# Substitutions in a minibinder against a Mycoplasma plasmid replication initiation protein

The target was a plasmid replication initiation protein from Mycoplasma, possibly a single domain of it.

Target sequence: MDKKTKAIKKRHWAMVIYPESLPENWKEILQQTGCEIAYILHDKDIEPTGEPKKPHYHVIMSYTNGTTTFNNVKRITDALNAPIPQGIESVGGYYRYLTHKDNPEKYQYDEKDIVHLNGFSPFNYIELKKGHELKLKQEILAFIKESGILLYDELNEYYMNTGQDLYFKVVSENTNYFSAILKAKGLKARWKDECYFYHKHDKEKDEQ

Starting binder sequence: SDDDDAEYAEILRMLQSIIASGGGASRLTPAQQRRIDAALERMMNRASDDDDEEFIRLRRAVSAAYMQIMA

The two are predicted to dock like this:
């Protein structure tokens, strides 16, 4: 049949849910999705007219084992008596919105009040600007040049164990790039060893 | 279709008008809410590809406006 009629699939979703409309077991509903979830209550928002906004939660929900369809997520918002969910491309930007971090004219919620479910971690959603990623790659390449590391696993373990989260992110997301560089480094070292062996052998032969 | 895209643009204008007046979801009649919900379901269930950039832009704008009003 016509594949063009298939529903859009996304990994990351946002929803608004209302304390006044939530079923008693709403936290269980969210937890039982198995999705990584972050939510926070907004009970101090003000309309531009100066009137208090109705209390609401902002919720991020991320599927860890792939993507899902709108209809699957809508079943969840329907169970929560909530408005239709929206697909989002990036968790990192939406996570900053949970506290109004980039909107100083609005009430500033505290990041400590964000509730995380099912292993949600903001580390997993750190976003890099294009120029910052380039700088980090250059620094990693300099480190590779000065180290004895020849294997991708060694490089990956180094940044993981030293807690350098941004470097670890760049290494883990560019596996083929760094693997090729490290393989080339190892091959270059082996080639130099082989050339030295042959030159020493030829020199000994000439002295006979 | 062109008719569907016109409906989505009208939905966007309606949502943007509410935002501009400083209003929220309480400004929507039940009929308007049903109309918006139906349009959103059609937009979210419509397959998208790179060649339909206008629809993708329209969907993102409607989604952002909707979330702002519902929050």
């Amino acid at each position: 049949m016509d594949k063009k009629t298939k529903a859009i699939k996304k990994r990351h979703w946002a929803m608004v849910i209302y304390p006044e409309s939530l079923p008693e077991n709403w936290k269980e509903i969210l937890q039982q999705t198995g999705c990584e979830i972050a939510y926070i209550l907004h009970d101090k928002d003000i309309e531009p007219t100066g009137e208090p906004k109705k209390p609401h939660y902002h919720v991020i929900m991320s599927y860890t084992n792939g993507t899902t369809t709108f209809n699957n997520v809508k079943r969840i918002t329907d169970a929560l008596n909530a408005p239709i969910p929206q697909g989002i491309e990036s968790v990192g930007g939406y996570y900053r919105y949970l506290t109004h971090k980039d909107n100083p004219e609005k009430y500033q919620y505290d990041e400590k009040d964000i509730v995380h479910l099912n292993g949600f971690s903001p580390f997993n959603y750190i976003e890099l600007k294009k120029g910052h990623e380039l700088k980090l790659k250059q620094e990693i390449l300099a480190f590779i040049k000065e180290s004895g590391i020849l294997l991708y696993d060694e490089l990956n373990e180094y940044y993981m164990n030293t807690g350098q989260d941004l470097y670890f992110k760049v290494v883990s997301e560019n596996t083929n790039y760094f693997s090729a560089i490290l393989k080339a480094k190892g091959l270059k070292a082996r080639w130099k060893d082989e050339c030295y062996f042959y030159h020493k052998h030829d020199k000994e032969k000439d002295e006979q | 279709s062109d008719d569907d895209d016109a409906e989505y643009a009208e939905i966007l204008r309606m949502l943007q008008s509410i935002i501009a007046s400083g209003g929220g979801a309480s400004r929507l009649t039940p009929a308007q809410q049903r109309r918006i919900d139906a349009a959103l379901e059609r937009m979210m269930n419509r397959a998208s590809d790179d060649d339909d950039e206008e629809f993708i832009r329209l969907r993102r704008a409607v989604s952002a406006a909707y979330m702002q009003i519902m929050a």

None of these binders was made or assayed, and all structures and binding effects were computed.

## E41L + A71K

Binder E41, in helix 2, lay against target F70 and formed a salt bridge with target K74, while the binder's C-terminal A71 grazed target V16, K53, H56 and H58. With E41L + A71K, predicted binding deteriorated sharply relative to the parent sequence. The variant could not be placed reliably on the target. Removing the acid or enlarging the terminus could each have contributed.

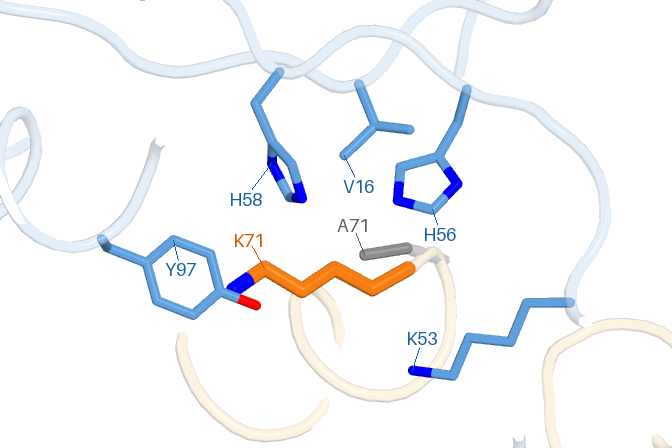
A71K overlaid on the parent pose near target V16, K53, H56, H58 and Y97, with the old side chain gray, the new one orange and target residues blue. The close-ups each come from a single predicted structure, whose polar contacts are dashed; the text goes by what most predictions agree on, which may be fewer bonds.

## A71V

A71V alone put a branched side chain where alanine had brushed target V16, H56 and H58. Predicted affinity fell steeply, and no dependable binding mode emerged. The terminal site may have had little tolerance for added bulk.

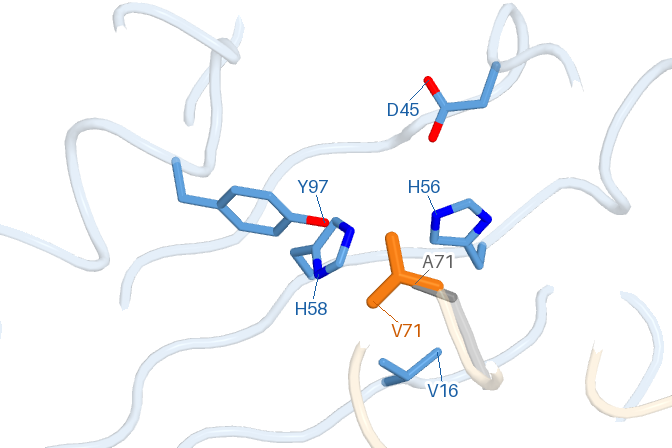
A71V overlaid on the parent pose near target V16, D45, H56, H58 and Y97.

## N45W + S63N

Binder N45, in helix 2, and S63, in helix 3, made hydrogen bonds to target N71 and Q86, respectively. The N45W + S63N variant's modelled engagement with the target faded greatly, leaving its placement uncertain. Disruption of either bond was a plausible cause.

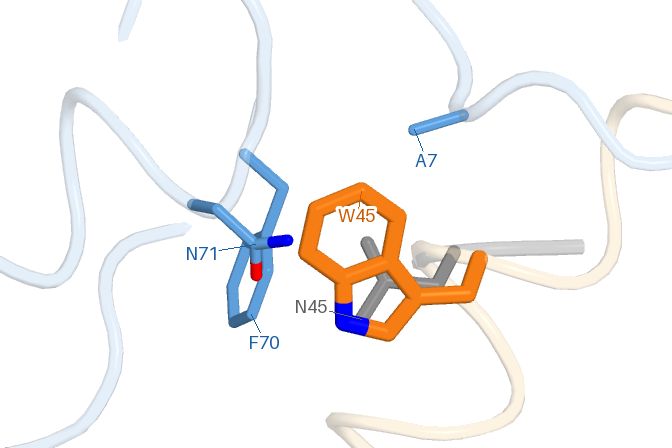
N45W overlaid on the parent pose near target A7, F70 and N71.

## D37E + R59K

Binder D37, in helix 2, rested on target I84, and R59, in helix 3, skimmed target I8. D37E + R59K was predicted to impair binding. Both new residues kept those contacts, but the E41 salt bridge disappeared, and binder Y66 lost target P83 and its hydrogen bond to the target I84 backbone. Although they preserved charge, the substitutions may have shifted the binder.

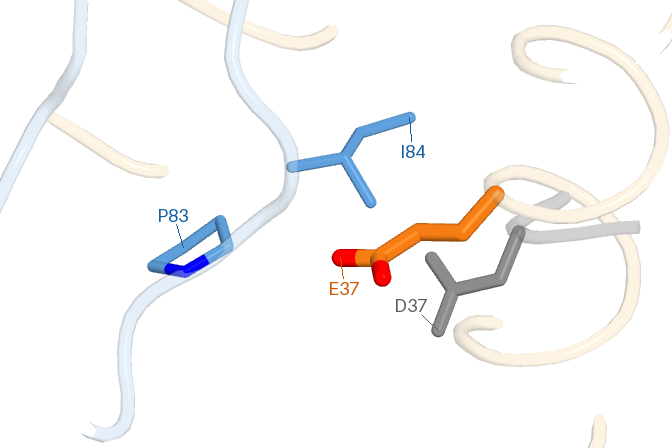
D37E beside target P83 and I84.

## L40M + R60I

Binder L40, in helix 2, lay against target I84, and R60, in helix 3, just reached target E89. For predicted binding, L40M + R60I was detrimental. M40 still met target I84, whereas I60 had no persistent partner. Losing a positive charge near target E89 may have mattered, although the methionine could also have been responsible.

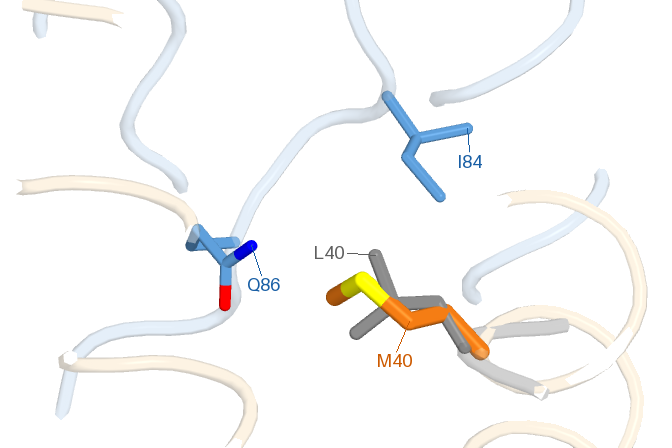
L40M beside target I84 and Q86.

## A47E + A71Q

Binder loop residue A47 sat against target K4 and K6, while A71 lightly touched target V16, K53, H56 and H58. With A47E + A71Q, computed binding deteriorated relative to the parent sequence.

E47 only grazed target T5, while Q71 met target Y97 and made a backbone hydrogen bond to target K53. Binder M67 exchanged target A14 for I88 and Y94, and Y66 lost its contact with target P83 and its bond to target I84. Helix 3 had apparently settled less favorably despite its new contacts.

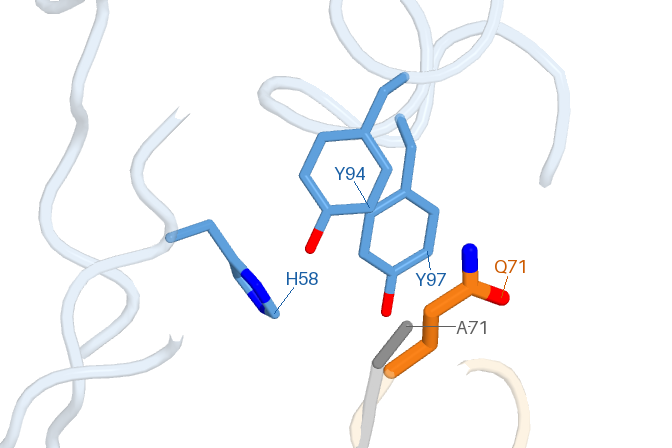
A71Q near target H58, Y94 and Y97, with the parent binder overlaid on the new pose.

## G22A + R59K

G22A + R59K modified a loop glycine that brushed target E47, P48 and T49, and the arginine near target I8. Predicted affinity fell. A22 settled against target P48 and K59 still skimmed target I8, so the contacts did not explain the decline.

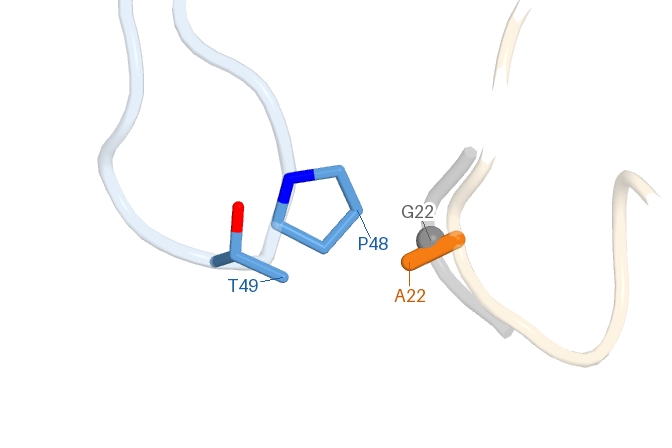
G22A beside target P48 and T49.

## E41Q

E41Q neutralized the binder glutamate that contacted target F70 and K74, with little change in size. The variant's modelled engagement weakened. Q41 retained target F70 but not K74, and binder L40 lost target I84. This suggested that the negative charge opposite the lysine helped hold helix 2 in place.

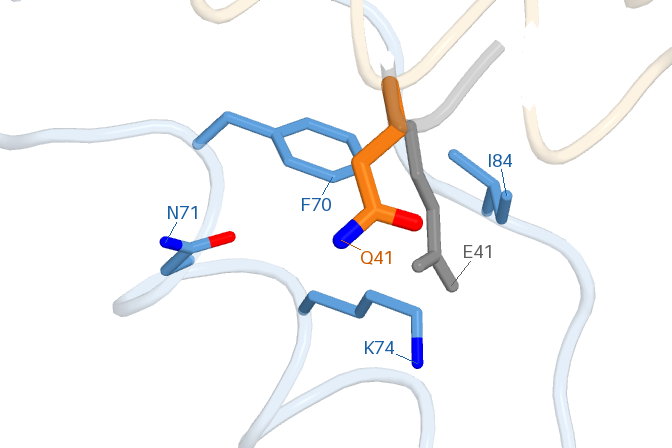
E41Q among target F70, N71, K74 and I84.

## Q33R

Binder Q33, in helix 2, had no consistent contact with the target. Q33R was predicted to improve binding, and the variant became the parent sequence. R33 only just reached target P83, while binder L40 lost target I84 and binder Y66 lost target Q86. These contacts did not account for the gain.

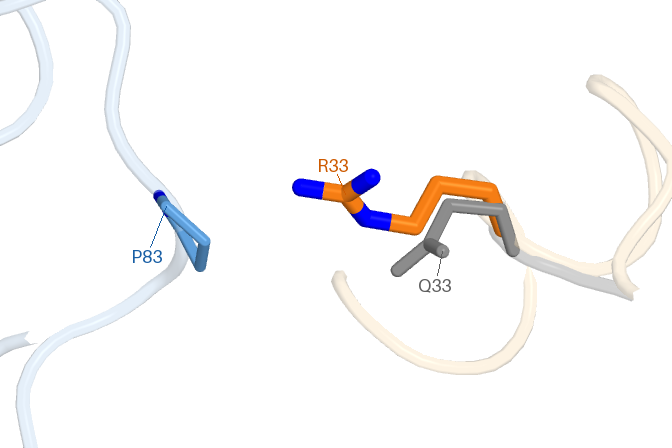
Q33R beside target P83.

## Y66M

Binder Y66, in helix 3, lay across target P83 and I84 and hydrogen-bonded to the I84 backbone. As far as predicted binding went, Y66M was highly detrimental, and no reliable complex was obtained. Methionine lacks both the ring and the hydroxyl, so it probably could not replace tyrosine's combination of broad packing and polar anchoring.

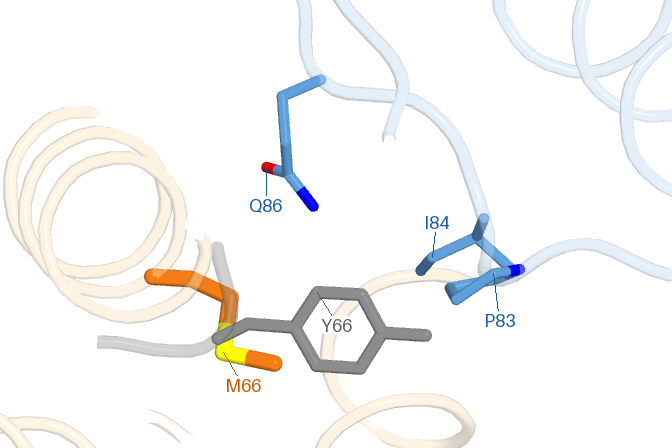
Y66M near target P83, I84 and Q86.

## M44V + S48V

Binder M44, in helix 2, contacted target F70, and loop residue S48 grazed target I8. With M44V + S48V, modelled binding deteriorated. V44 kept target F70 and formed a main-chain hydrogen bond with target I8, V48 had no lasting contact, and binder L40 regained target I84. The contacts gave no clear cause, although valine's low helix propensity may have been a liability at position 44.

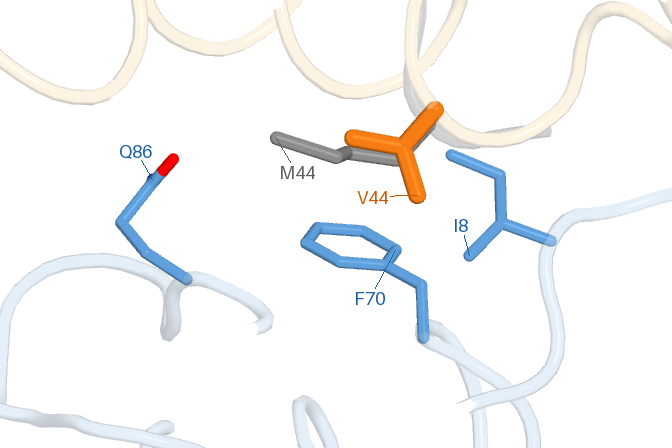
M44V among target I8, F70 and Q86.

## R59I

R59I replaced an arginine that, in the current parent sequence, rested against target I8. Predicted affinity fell sharply, and the binder's position became uncertain. A short, branched side chain may have lacked the reach or charge suited to this site.

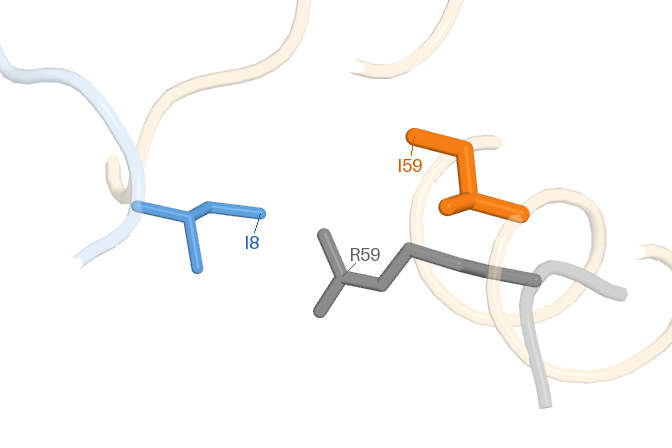
R59I near target I8.

## M44W + A71S

Binder M44 contacted target F70, and A71 lightly touched target V16, Y18, K53, H56 and H58. The M44W + A71S variant's predicted engagement intensified greatly, and both substitutions joined Q33R in the parent sequence.

W44 spanned target K10, F70, Q86 and G87 and hydrogen-bonded to Q86, while S71 settled against target H56. Binder A47 gained packing and a main-chain hydrogen bond with target I8, and binder R60 closed on target E89. Binder D37 and R59 lost their packing against target I84 and I8, respectively. The broad indole, with its NH donor, plausibly suited this partly polar surface, but its contribution was not separated from the serine's.

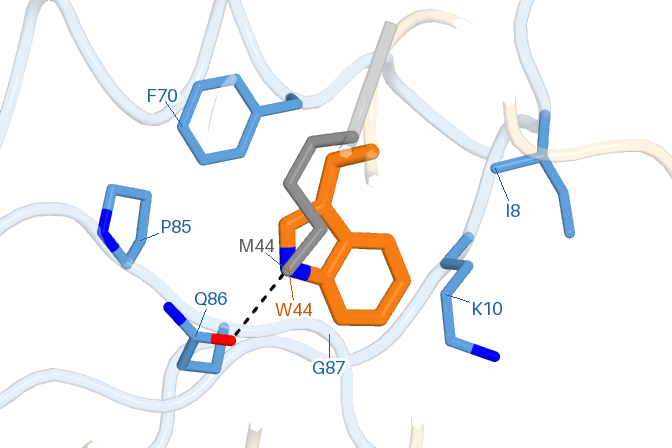
M44W among target I8, K10, F70, P85, Q86 and G87.

## M43Q + W44M

In helix 2, binder M43 brushed target Q86, and W44 covered target K10, F70, Q86 and G87. M43Q + W44M was predicted to impair binding severely.

Q43 grazed target I8, while M44 met target I8, W13 and F70. Main-chain hydrogen bonds rearranged along target K6 to I8, and binder S63 and Y66 lost packing against target Q86 and P83, respectively. This was consistent with tryptophan stabilizing the arrangement, although M43Q may have added to the loss.

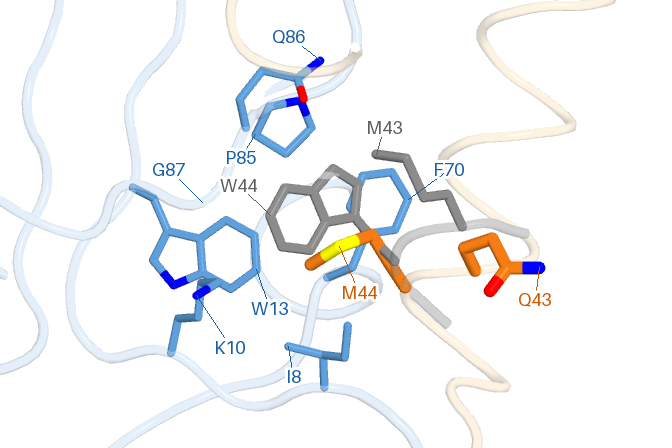
M43Q + W44M among target I8, K10, W13, F70, Q86 and G87.

## D4E

Binder D4, in helix 1, had no regular partner on the target. For computed binding, D4E was essentially neutral, and it was not retained. E4 also stayed out of contact, which probably explained the indifference.

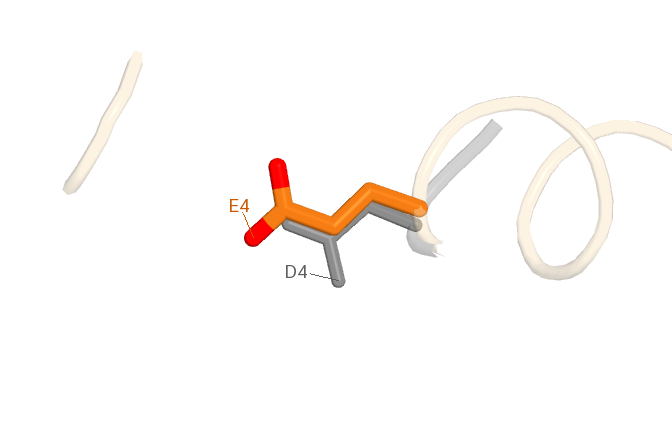
D4E, with no target residue close enough to be drawn.

## M67F

Binder M67, in helix 3, nestled against target A14, M15, V16 and Q86. With M67F, predicted binding deteriorated relative to the parent sequence. F67 kept target A14, M15 and V16 but traded Q86 for H58 and Y94. Binder R60 lost target E89, and S71 lost target H56. The rigid ring may have displaced neighbors that flexible methionine accommodated.

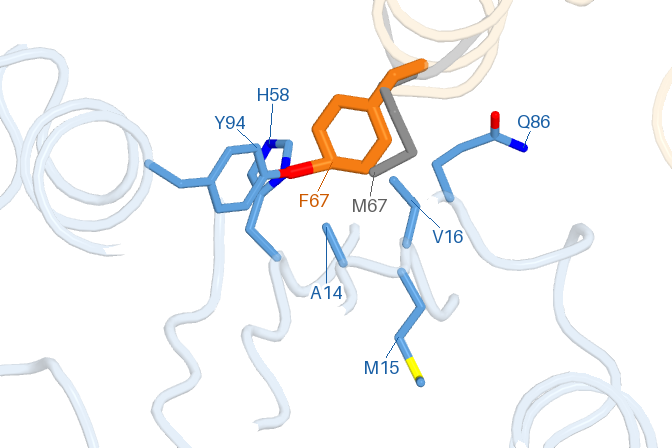
M67F among target A14, M15, V16, H58, Q86 and Y94.

## S21A

S21A removed a hydroxyl from a helix 1 residue with no sustained target contact. Predicted affinity held about steady, and the parent sequence was kept. A21 likewise found no partner, suggesting that the hydroxyl mattered little to recognition.

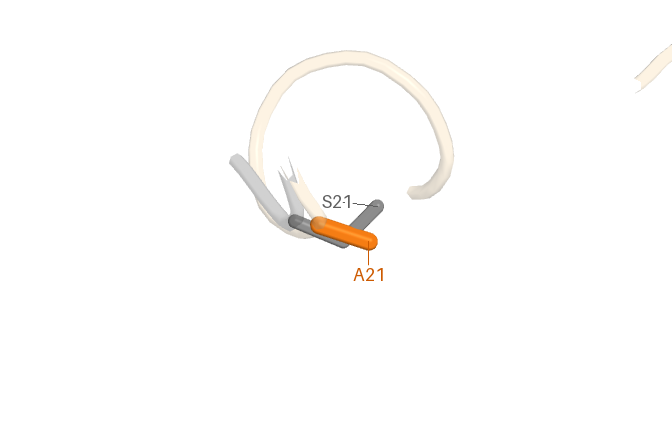
S21A, with no target residue near enough to be shown.

## E41T + W44M

Binder E41 contacted target F70 and paired with target K74, while W44 spanned target K10, F70, Q86 and G87. The E41T + W44M variant's modelled engagement faded. T41 and M44 each retained only target F70. Binder A47 lost target I8 and R60 lost target E89, although D37 regained target I84 and S71 made a backbone hydrogen bond to target H56. The missing salt bridge and indole probably both contributed.

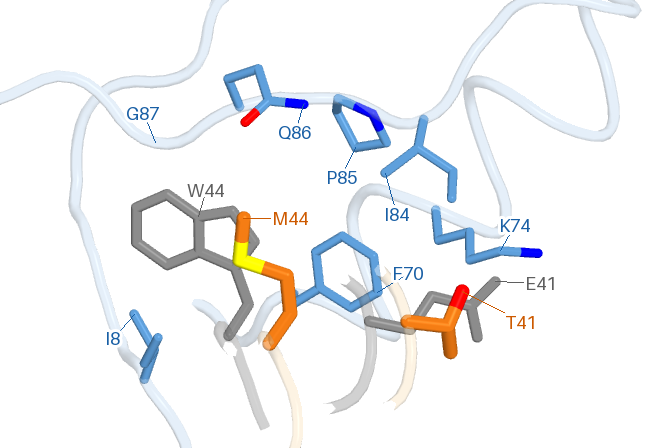
E41T + W44M among target I8, F70, K74, I84, Q86 and G87.

## Q33R + M44W + A71S

The best design overall carried Q33R + M44W + A71S and was predicted to bind far better than the starting binder, with a confidently modelled interface.

Its sequence: SDDDDAEYAEILRMLQSIIASGGGASRLTPAQRRRIDAALERMWNRASDDDDEEFIRLRRAVSAAYMQIMS

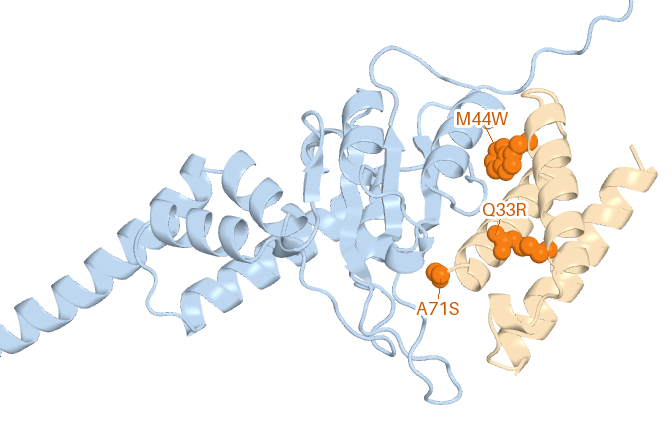
The whole final complex, with the target pale blue, the binder pale orange and the side chains changed by Q33R + M44W + A71S as orange spheres.

The predictions favored an interface carried by binder helices 2 and 3. In helix 2, they favored an acid at 41 opposite target K74, tryptophan at 44 against target F70 and Q86, and arginine at 33 for reasons that remained unclear. Binder L40 on target I84 and N45 bonded to target N71 were retained, as was the small loop residue A47 against target I8, although none was varied alone.

In helix 3, the predictions favored tyrosine at 66 for packing and a hydrogen bond at target P83 and I84, flexible methionine at 67 against target A14 to V16, and arginine at 59. In the best design, binder R60 also formed a salt bridge with target E89, S63 bonded to target Q86, and M70 met target P83 and Y18. The terminal position appeared to suit a small residue, alanine or serine.

The changes to avoid, according to the predictions, were neutralizing binder E41, replacing Y66 with methionine, and placing isoleucine at 59, phenylalanine at 67 or a bulkier residue at 71. Added contacts were not in themselves a sign of better predicted binding, particularly when established ones were lost.